Client: A tryptophan sits among acidic residues on the strands of my target, a rhodanese-related sulfurtransferase from Campylobacter. How does my 64-residue minibinder meet it?

Target: MNNLKLIQNWYASKCDGEWEHEYGLTLETVDNPGWWIEIDGESGKKPIKINIDRDDEDWFFINATENELKGSCGAENLEELLEYVVKWLMD

Starting binder: MSEAGEIVAEYVEAIADPSLSNSQKAALARRMMAEVGFDAIERYFDEYPSKATRRAEVYYIRLQ

Backbone model:
């Protein structure tokens, strides 16, 4: 199952009529250039901190706590970033 | 706005300069952290969301 499907299934599983009014997932482009992702509304997740910096155009970073994740990456690193996002979500 | 918040705002503006390289912007983010510390930066990013703040936050989060 690909990462987009896993993220979709996760979101659908969180929606209960109340949670989705307070929490969710944001994915946006940033002018670095790159991508920014933010997820909140979890609990009890295993914290992770990943910093991969290969060069100015090839990088990604994740800082996730027990209940929220913030991540960013270069313009061509989105699929790689999402692999780790899914690992945090599925933990 | 607090004195620390004004300092963060000045760094956010400096990082927006398109003539700077990624390395120079990362250096500005390191100087910002050294000058005002974690709490002031996090508070500013939470209180003043914008495109410029997000750009600066990308360099800041990579320091973590």
């Amino acid at each position: 199952m690909n990462n987009l499907k896993l993220i979709q299934n996760w979101y659908a599983s969180k929606c209960d009529g109340e949670w989705e009014h307070e929490y969710g997932l944001t994915l946006e482009t940033v002018d670095n250039p790159g991508w920014w992702i933010e997820i909140d509304g979890e609990s009890g997740k295993k914290p992770i901190k990943i910093n991969i910096d290969r060069d100015d155009e090839d990088w990604f970073f994740i800082n996730a706590t027990e209940n929220e994740l913030k991540g960013s990456c270069g313009a061509e690193n989105l699929e790689e970033l999402l692999e780790y996002v899914v690992k945090w979500l599925m933990d | 706005m607090s004195e620390a918040g004004e300092i963060v705002a000045e760094y956010v503006e400096a990082i927006a300069d398109p003539s700077l390289s990624n390395s120079q912007k990362a250096a500005l983010a390191r100087r910002m952290m050294a000058e005002v510390g974690f709490d002031a930066i996090e508070r500013y990013f939470d209180e003043y969301p914008s495109k410029a703040t997000r750009r600066a936050e990308v360099y800041y989060i990579r320091l973590q």

Consultant: Every structure and binding outcome here is a computational estimate, with nothing measured. That tryptophan is Trp36, and the binder's fourth helix covers it with Arg54, Glu57, Val58 and Ile61. Salt bridges surround this patch, and the binder's second helix touches a target loop at Asp56. The starting design is our reference until a replacement improves on it.

Client: Is binding diminished in the Arg54Glu variant?

Consultant: Yes, it is predicted to be diminished. Binder Arg54 forms salt bridges with target Glu28 and Glu38 and rests against Val30 and Trp36. The variant cannot be placed reliably, but an acid facing those glutamates would probably be repelled.

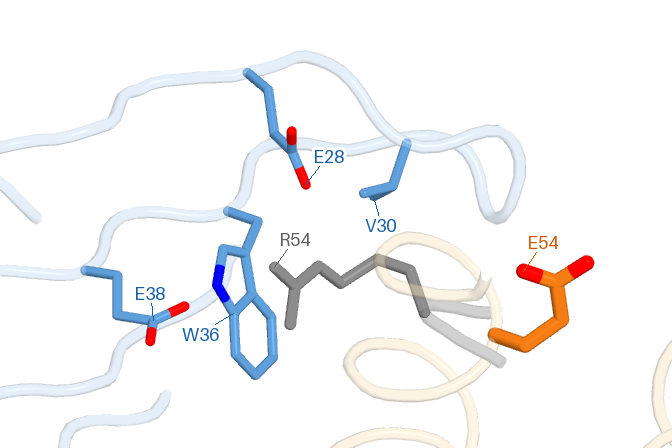
Arg54Glu overlaid on the reference pose, with the old side chain gray, the new one orange, and target Glu28, Val30, Trp36 and Glu38 blue. Dashes in these pictures mark polar contacts in a single prediction; only those that persist from model to model count as bonds in the text.

Client: After Glu57Asp, does the binder attach better than before?

Consultant: No, it is expected to attach less well. Binder Glu57 lies against target Trp36 and pairs with Lys70. Aspartate keeps the charge but is one carbon shorter, so it may struggle to reach both. There is no dependable pose to confirm that.

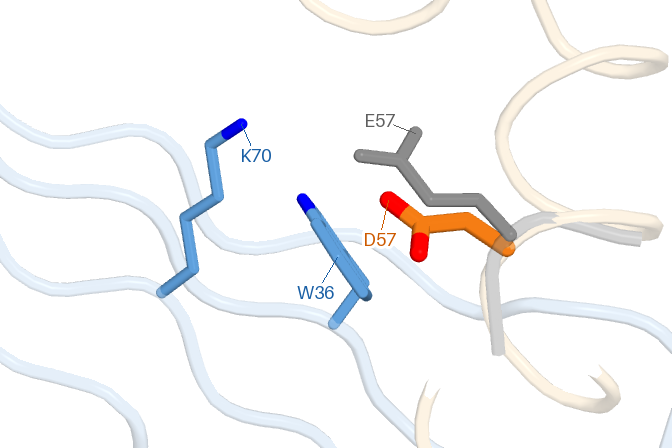
Glu57Asp with target Trp36 and Lys70.

Client: Is Val58Tyr predicted to bind more strongly?

Consultant: No, it is predicted to bind more weakly. Binder Val58 nestles among target Asn32, Trp36 and Trp59. The variant's placement is uncertain, though a large ring plausibly crowds a space that accommodates valine.

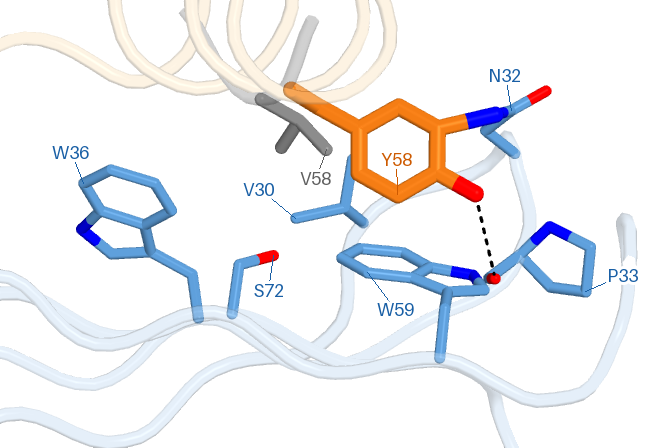
Val58Tyr with target Asn32, Trp36, Trp59 and their neighbours.

Client: Imagine the reference with only Arg54Phe changed. How would its affinity compare?

Consultant: Its computed affinity is lower. Phenylalanine could in principle lie against target Trp36, but it cannot replace the salt bridges to Glu28 and Glu38. No convincing bound arrangement emerges.

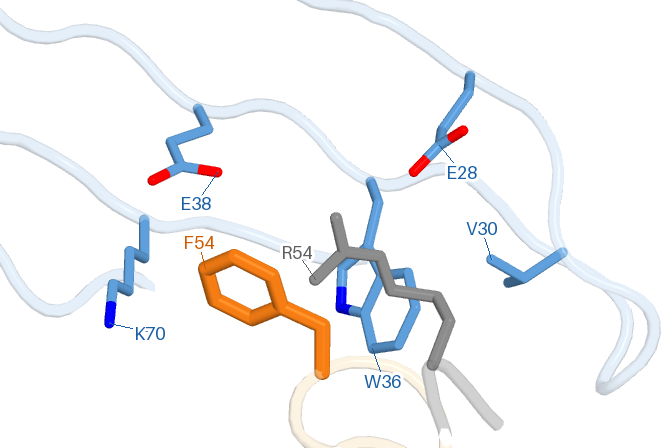
Arg54Phe with target Glu28, Val30, Trp36, Glu38 and Lys70.

Client: Does Arg54Trp compromise binding relative to the reference?

Consultant: Yes, it compromises predicted binding, again without a trustworthy pose. An acid and two aromatics all fall short of arginine here, which suggests that positive charge matters more than added nonpolar surface.

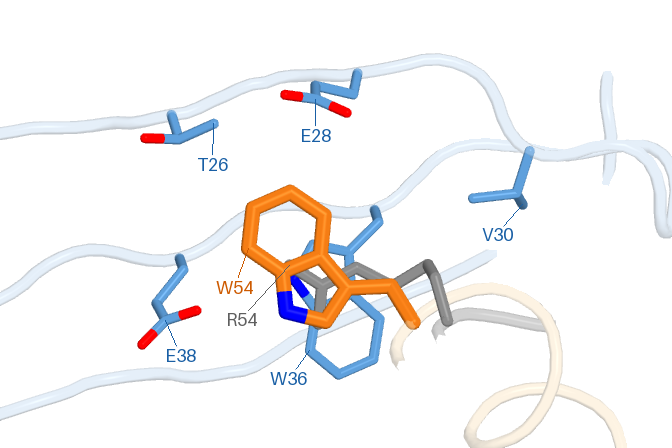
Arg54Trp with target Thr26, Glu28, Val30, Trp36 and Glu38.

Client: Tell me whether Arg55His gains or loses affinity.

Consultant: It gains predicted affinity. Arg55, on the binder's fourth helix, forms a salt bridge with Asp31 in a target loop. Histidine hydrogen-bonds to Asp31 instead, settles against neighbouring Asn32, and bonds to that residue through its own backbone. The compact ring seems to fit this loop well enough to outweigh the lost salt bridge. This variant becomes the reference.

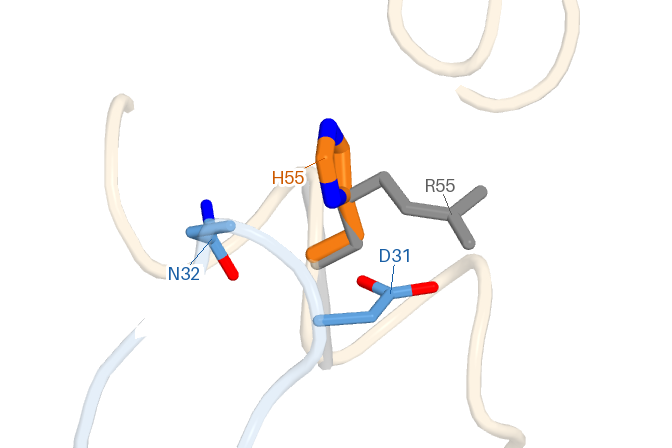
Arg55His with target Asp31 and Asn32.

Client: Is binding diminished when Ala26Phe is added?

Consultant: No, modelled binding is enhanced. Ala26, on the binder's second helix, has no steady target contact, and phenylalanine only grazes target Asp56, so direct contact hardly explains the gain. Elsewhere, binder Asp46 gains a salt bridge to target Lys70, and binder Arg62 leaves target Phe61 to lie on Trp59 and pair with Asp56. Binder Arg54 loses touch with target Val30, and binder Gln64 loses its backbone bond to target Lys49. A subtle resettling may be responsible. Ala26Phe is carried forward.

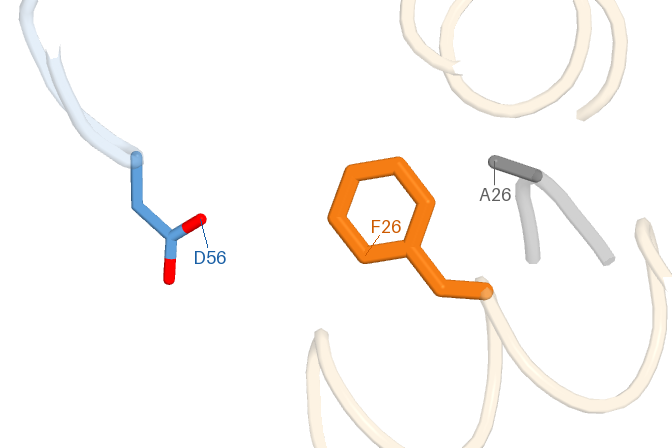
Ala26Phe with target Asp56.

Client: Does the binder attach better after Tyr59Asn?

Consultant: No, it is predicted to attach less well. Both side chains at this fourth-helix position merely brush target Asn32, so the contacts do not explain the loss. Asparagine might support the helix less well.

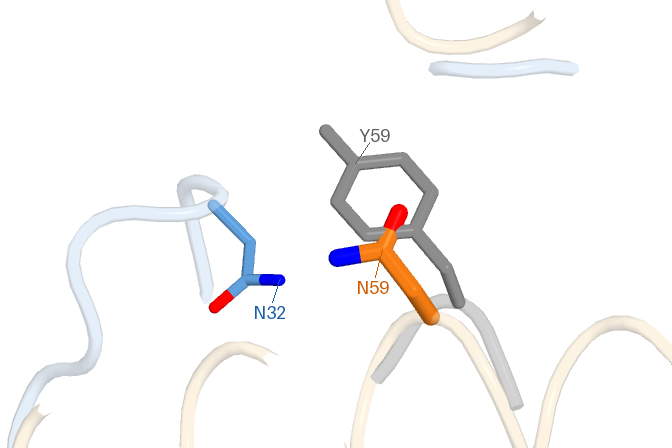
Tyr59Asn with target Asn32.

Client: Is the Val58Asn variant predicted to bind more strongly?

Consultant: No, it appears weaker in the prediction. Asparagine keeps valine's contacts with target Asn32, Trp36 and Trp59 and adds hydrogen bonds to Asn32 and Ser72. Binder Arg54 regains target Val30, while binder Arg62 loses its bridge to target Asp56. The new bonds probably fail to repay the cost of stripping water from an amide beside the tryptophans.

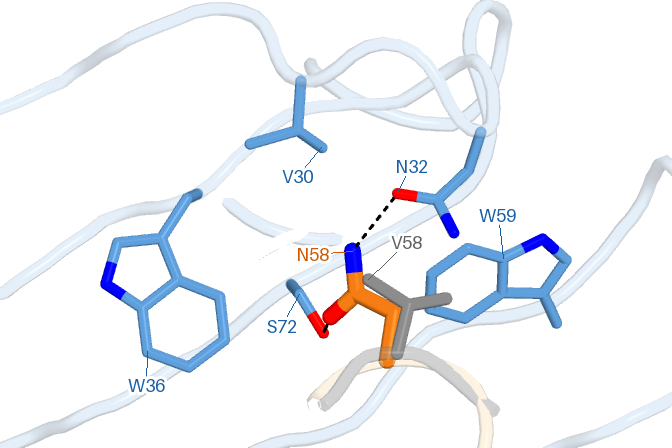
Val58Asn with target Val30, Asn32, Trp36, Trp59 and Ser72.

Client: Suppose a step changes only Arg54Lys. How would affinity compare?

Consultant: Computed affinity is higher than the reference's. Lysine keeps the salt bridge to target Glu28 and the contact with Trp36, and also lies along Glu28. The bridge to target Glu38 goes, as does binder Ile61's contact with Trp36. Retaining the charge probably separates lysine from the earlier replacements here, though the contacts leave its advantage over arginine unclear. The reference now carries Ala26Phe + Arg54Lys + Arg55His.

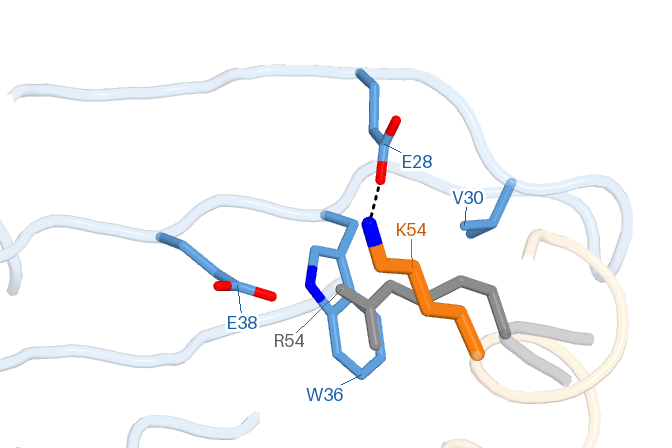
Arg54Lys with target Glu28, Val30, Trp36 and Glu38.

Client: Does Arg62Gln compromise binding?

Consultant: Yes, it is predicted to compromise it severely. Arg62, late in the binder's fourth helix, pairs with target Asp53 and leans on Trp59. Glutamine touches target Asn51 and Phe61 instead, and the binder shifts. Its Lys54 gains target Val30 and its Ile61 gains Trp36 and Lys70, but its Asn22 leaves target Asp56, and its Lys51 and His55 stop resting against Asp31. Arginine seems to hold the helix in position.

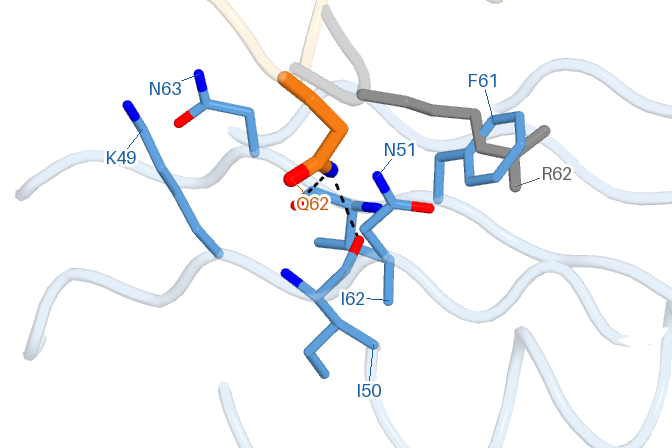
Arg62Gln, with the reference laid onto the new pose, near target Lys49, Asn51, Phe61 and Asn63.

Client: Does Ile61Lys gain or lose affinity?

Consultant: Neither; predicted affinity is about unchanged. Like isoleucine, lysine rests on target Phe61 and hydrogen-bonds through its backbone to target Asn51. Its carbon chain presumably supplies similar packing, and the backbone bond needs no particular side chain. The reference keeps Ile61.

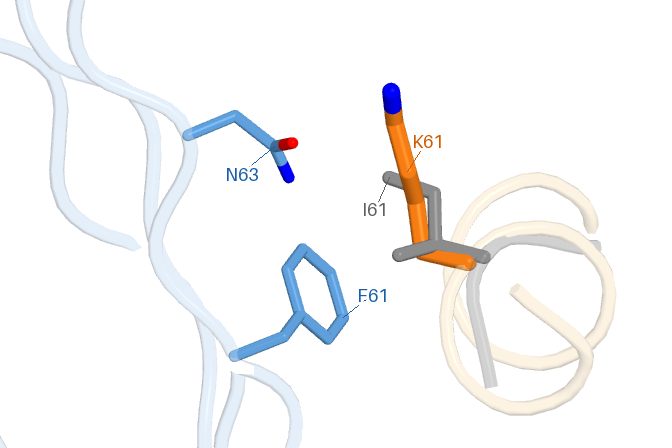
Ile61Lys with target Phe61 and Asn63.

Client: Is binding diminished in the Phe26Arg variant?

Consultant: Yes, modelled binding is greatly diminished. Where phenylalanine skims target Asp56, arginine forms a salt bridge with it, and binder Arg62 gains a hydrogen bond to the backbone of target Asp55. These additions do not account for the drop. Perhaps the ring supports the binder's own packing in a way that neither alanine nor arginine can.

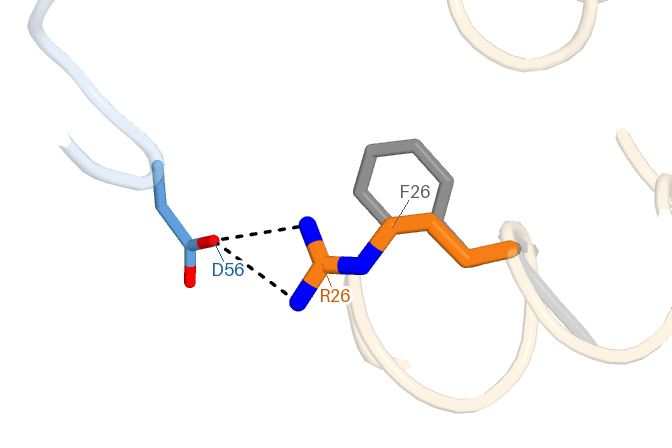
Phe26Arg with target Asp56.

Client: After Arg62Leu, does the binder attach better?

Consultant: No, it is expected to attach far less well, and its position on the target is unresolved. Leucine offers nonpolar surface for target Trp59 but no charge for Asp53. Since polar glutamine also fares badly, arginine's charge and reach are probably what count.

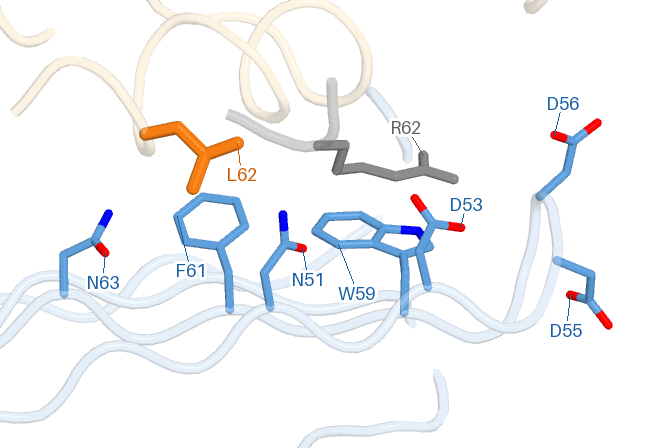
Arg62Leu overlaid on the reference pose, near target Asp53, Asp55, Asp56, Trp59 and Phe61.

Client: Is Ile61Tyr predicted to bind more strongly?

Consultant: No, predicted binding is comparable. Tyrosine preserves the backbone bond to target Asn51 and the contact with Phe61, and also reaches Asn63. Binder Arg62 adds its own backbone bond to target Asn51 and touches Phe61. The position seems tolerant, with little to gain from extra contact, so Ile61 stays.

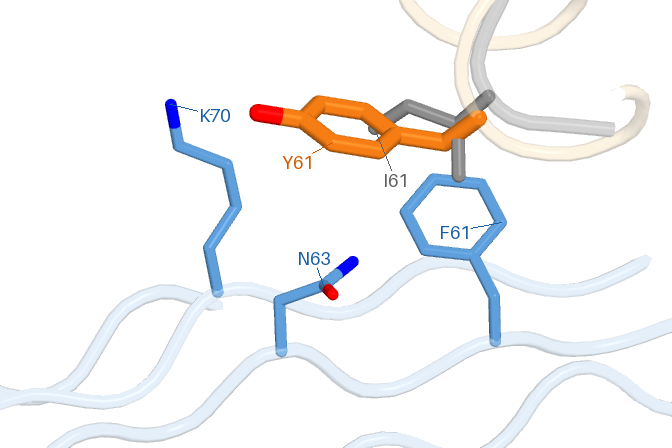
Ile61Tyr with target Phe61, Asn63 and Lys70.

Client: Imagine a version differing from the reference only by His55Asn. How would its affinity compare?

Consultant: Its computed affinity is much lower. Binder His55 fits against target Asp31 and Asn32, hydrogen-bonding to the former and, through its backbone, to the latter. Asparagine touches Asp31 and bonds to Asn32, but loses the Asp31 hydrogen bond and the packing against Asn32. Meanwhile, binder Val58 reaches target Phe61, and binder Arg62 bonds to the backbone of target Asp55. Histidine's advantage may lie in combining a polar link to Asp31 with a close fit to the loop.

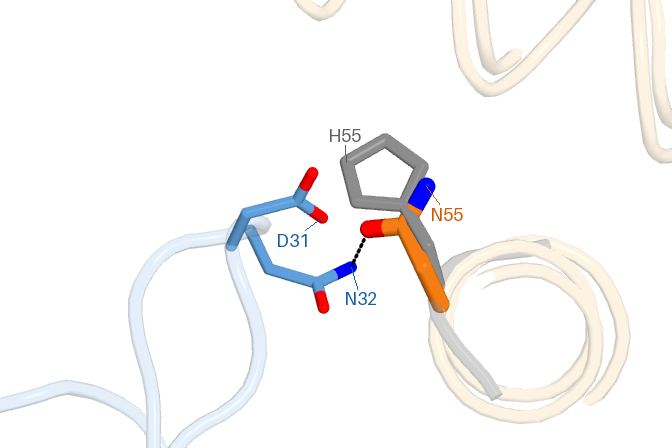
His55Asn with target Asp31 and Asn32.

Client: Which design ranks highest overall?

Consultant: Ala26Phe + Arg54Lys + Arg55His, which is predicted to bind far better than the start and has a confidently modelled interface.

Its sequence is: MSEAGEIVAEYVEAIADPSLSNSQKFALARRMMAEVGFDAIERYFDEYPSKATKHAEVYYIRLQ

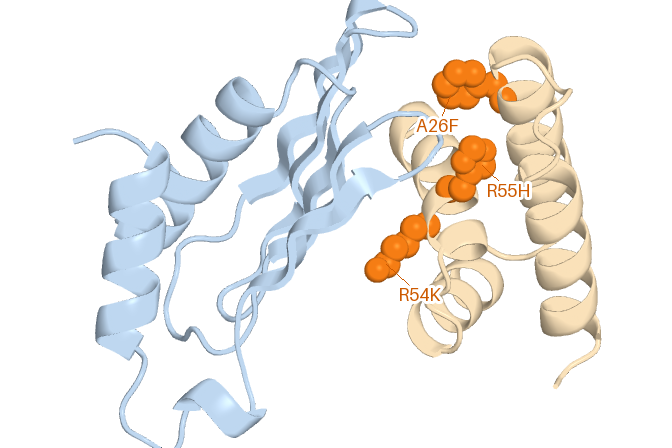
The whole final complex, with the target pale blue, the binder pale orange, and the side chains from Ala26Phe + Arg54Lys + Arg55His as orange spheres.

Client: What does this target want from a binder?

Consultant: The predictions favor a helix laid across target Trp36 and Trp59, with matching charges around a compact nonpolar centre. On the binder, that centre is Val58, where both a bulky ring and an amide do worse. Position 54 needs a positive side chain facing target Glu28, preferably lysine. Position 57 prefers glutamate's reach to target Lys70, and position 62 strongly prefers arginine, spanning target Asp53 and Trp59. At position 55, histidine best suits the target's Asp31 and Asn32 loop.

The predictions also favor keeping binder Phe26 and Tyr59, although both scarcely meet the target, while binder position 61 accepts isoleucine, lysine or tyrosine. They argue against acids or aromatics at binder position 54, shortening Glu57, neutralizing Arg62, and putting asparagine at 55. They also warn against choosing a replacement just for an added hydrogen bond or salt bridge, since Val58Asn and Phe26Arg each gain such a link and lose predicted affinity.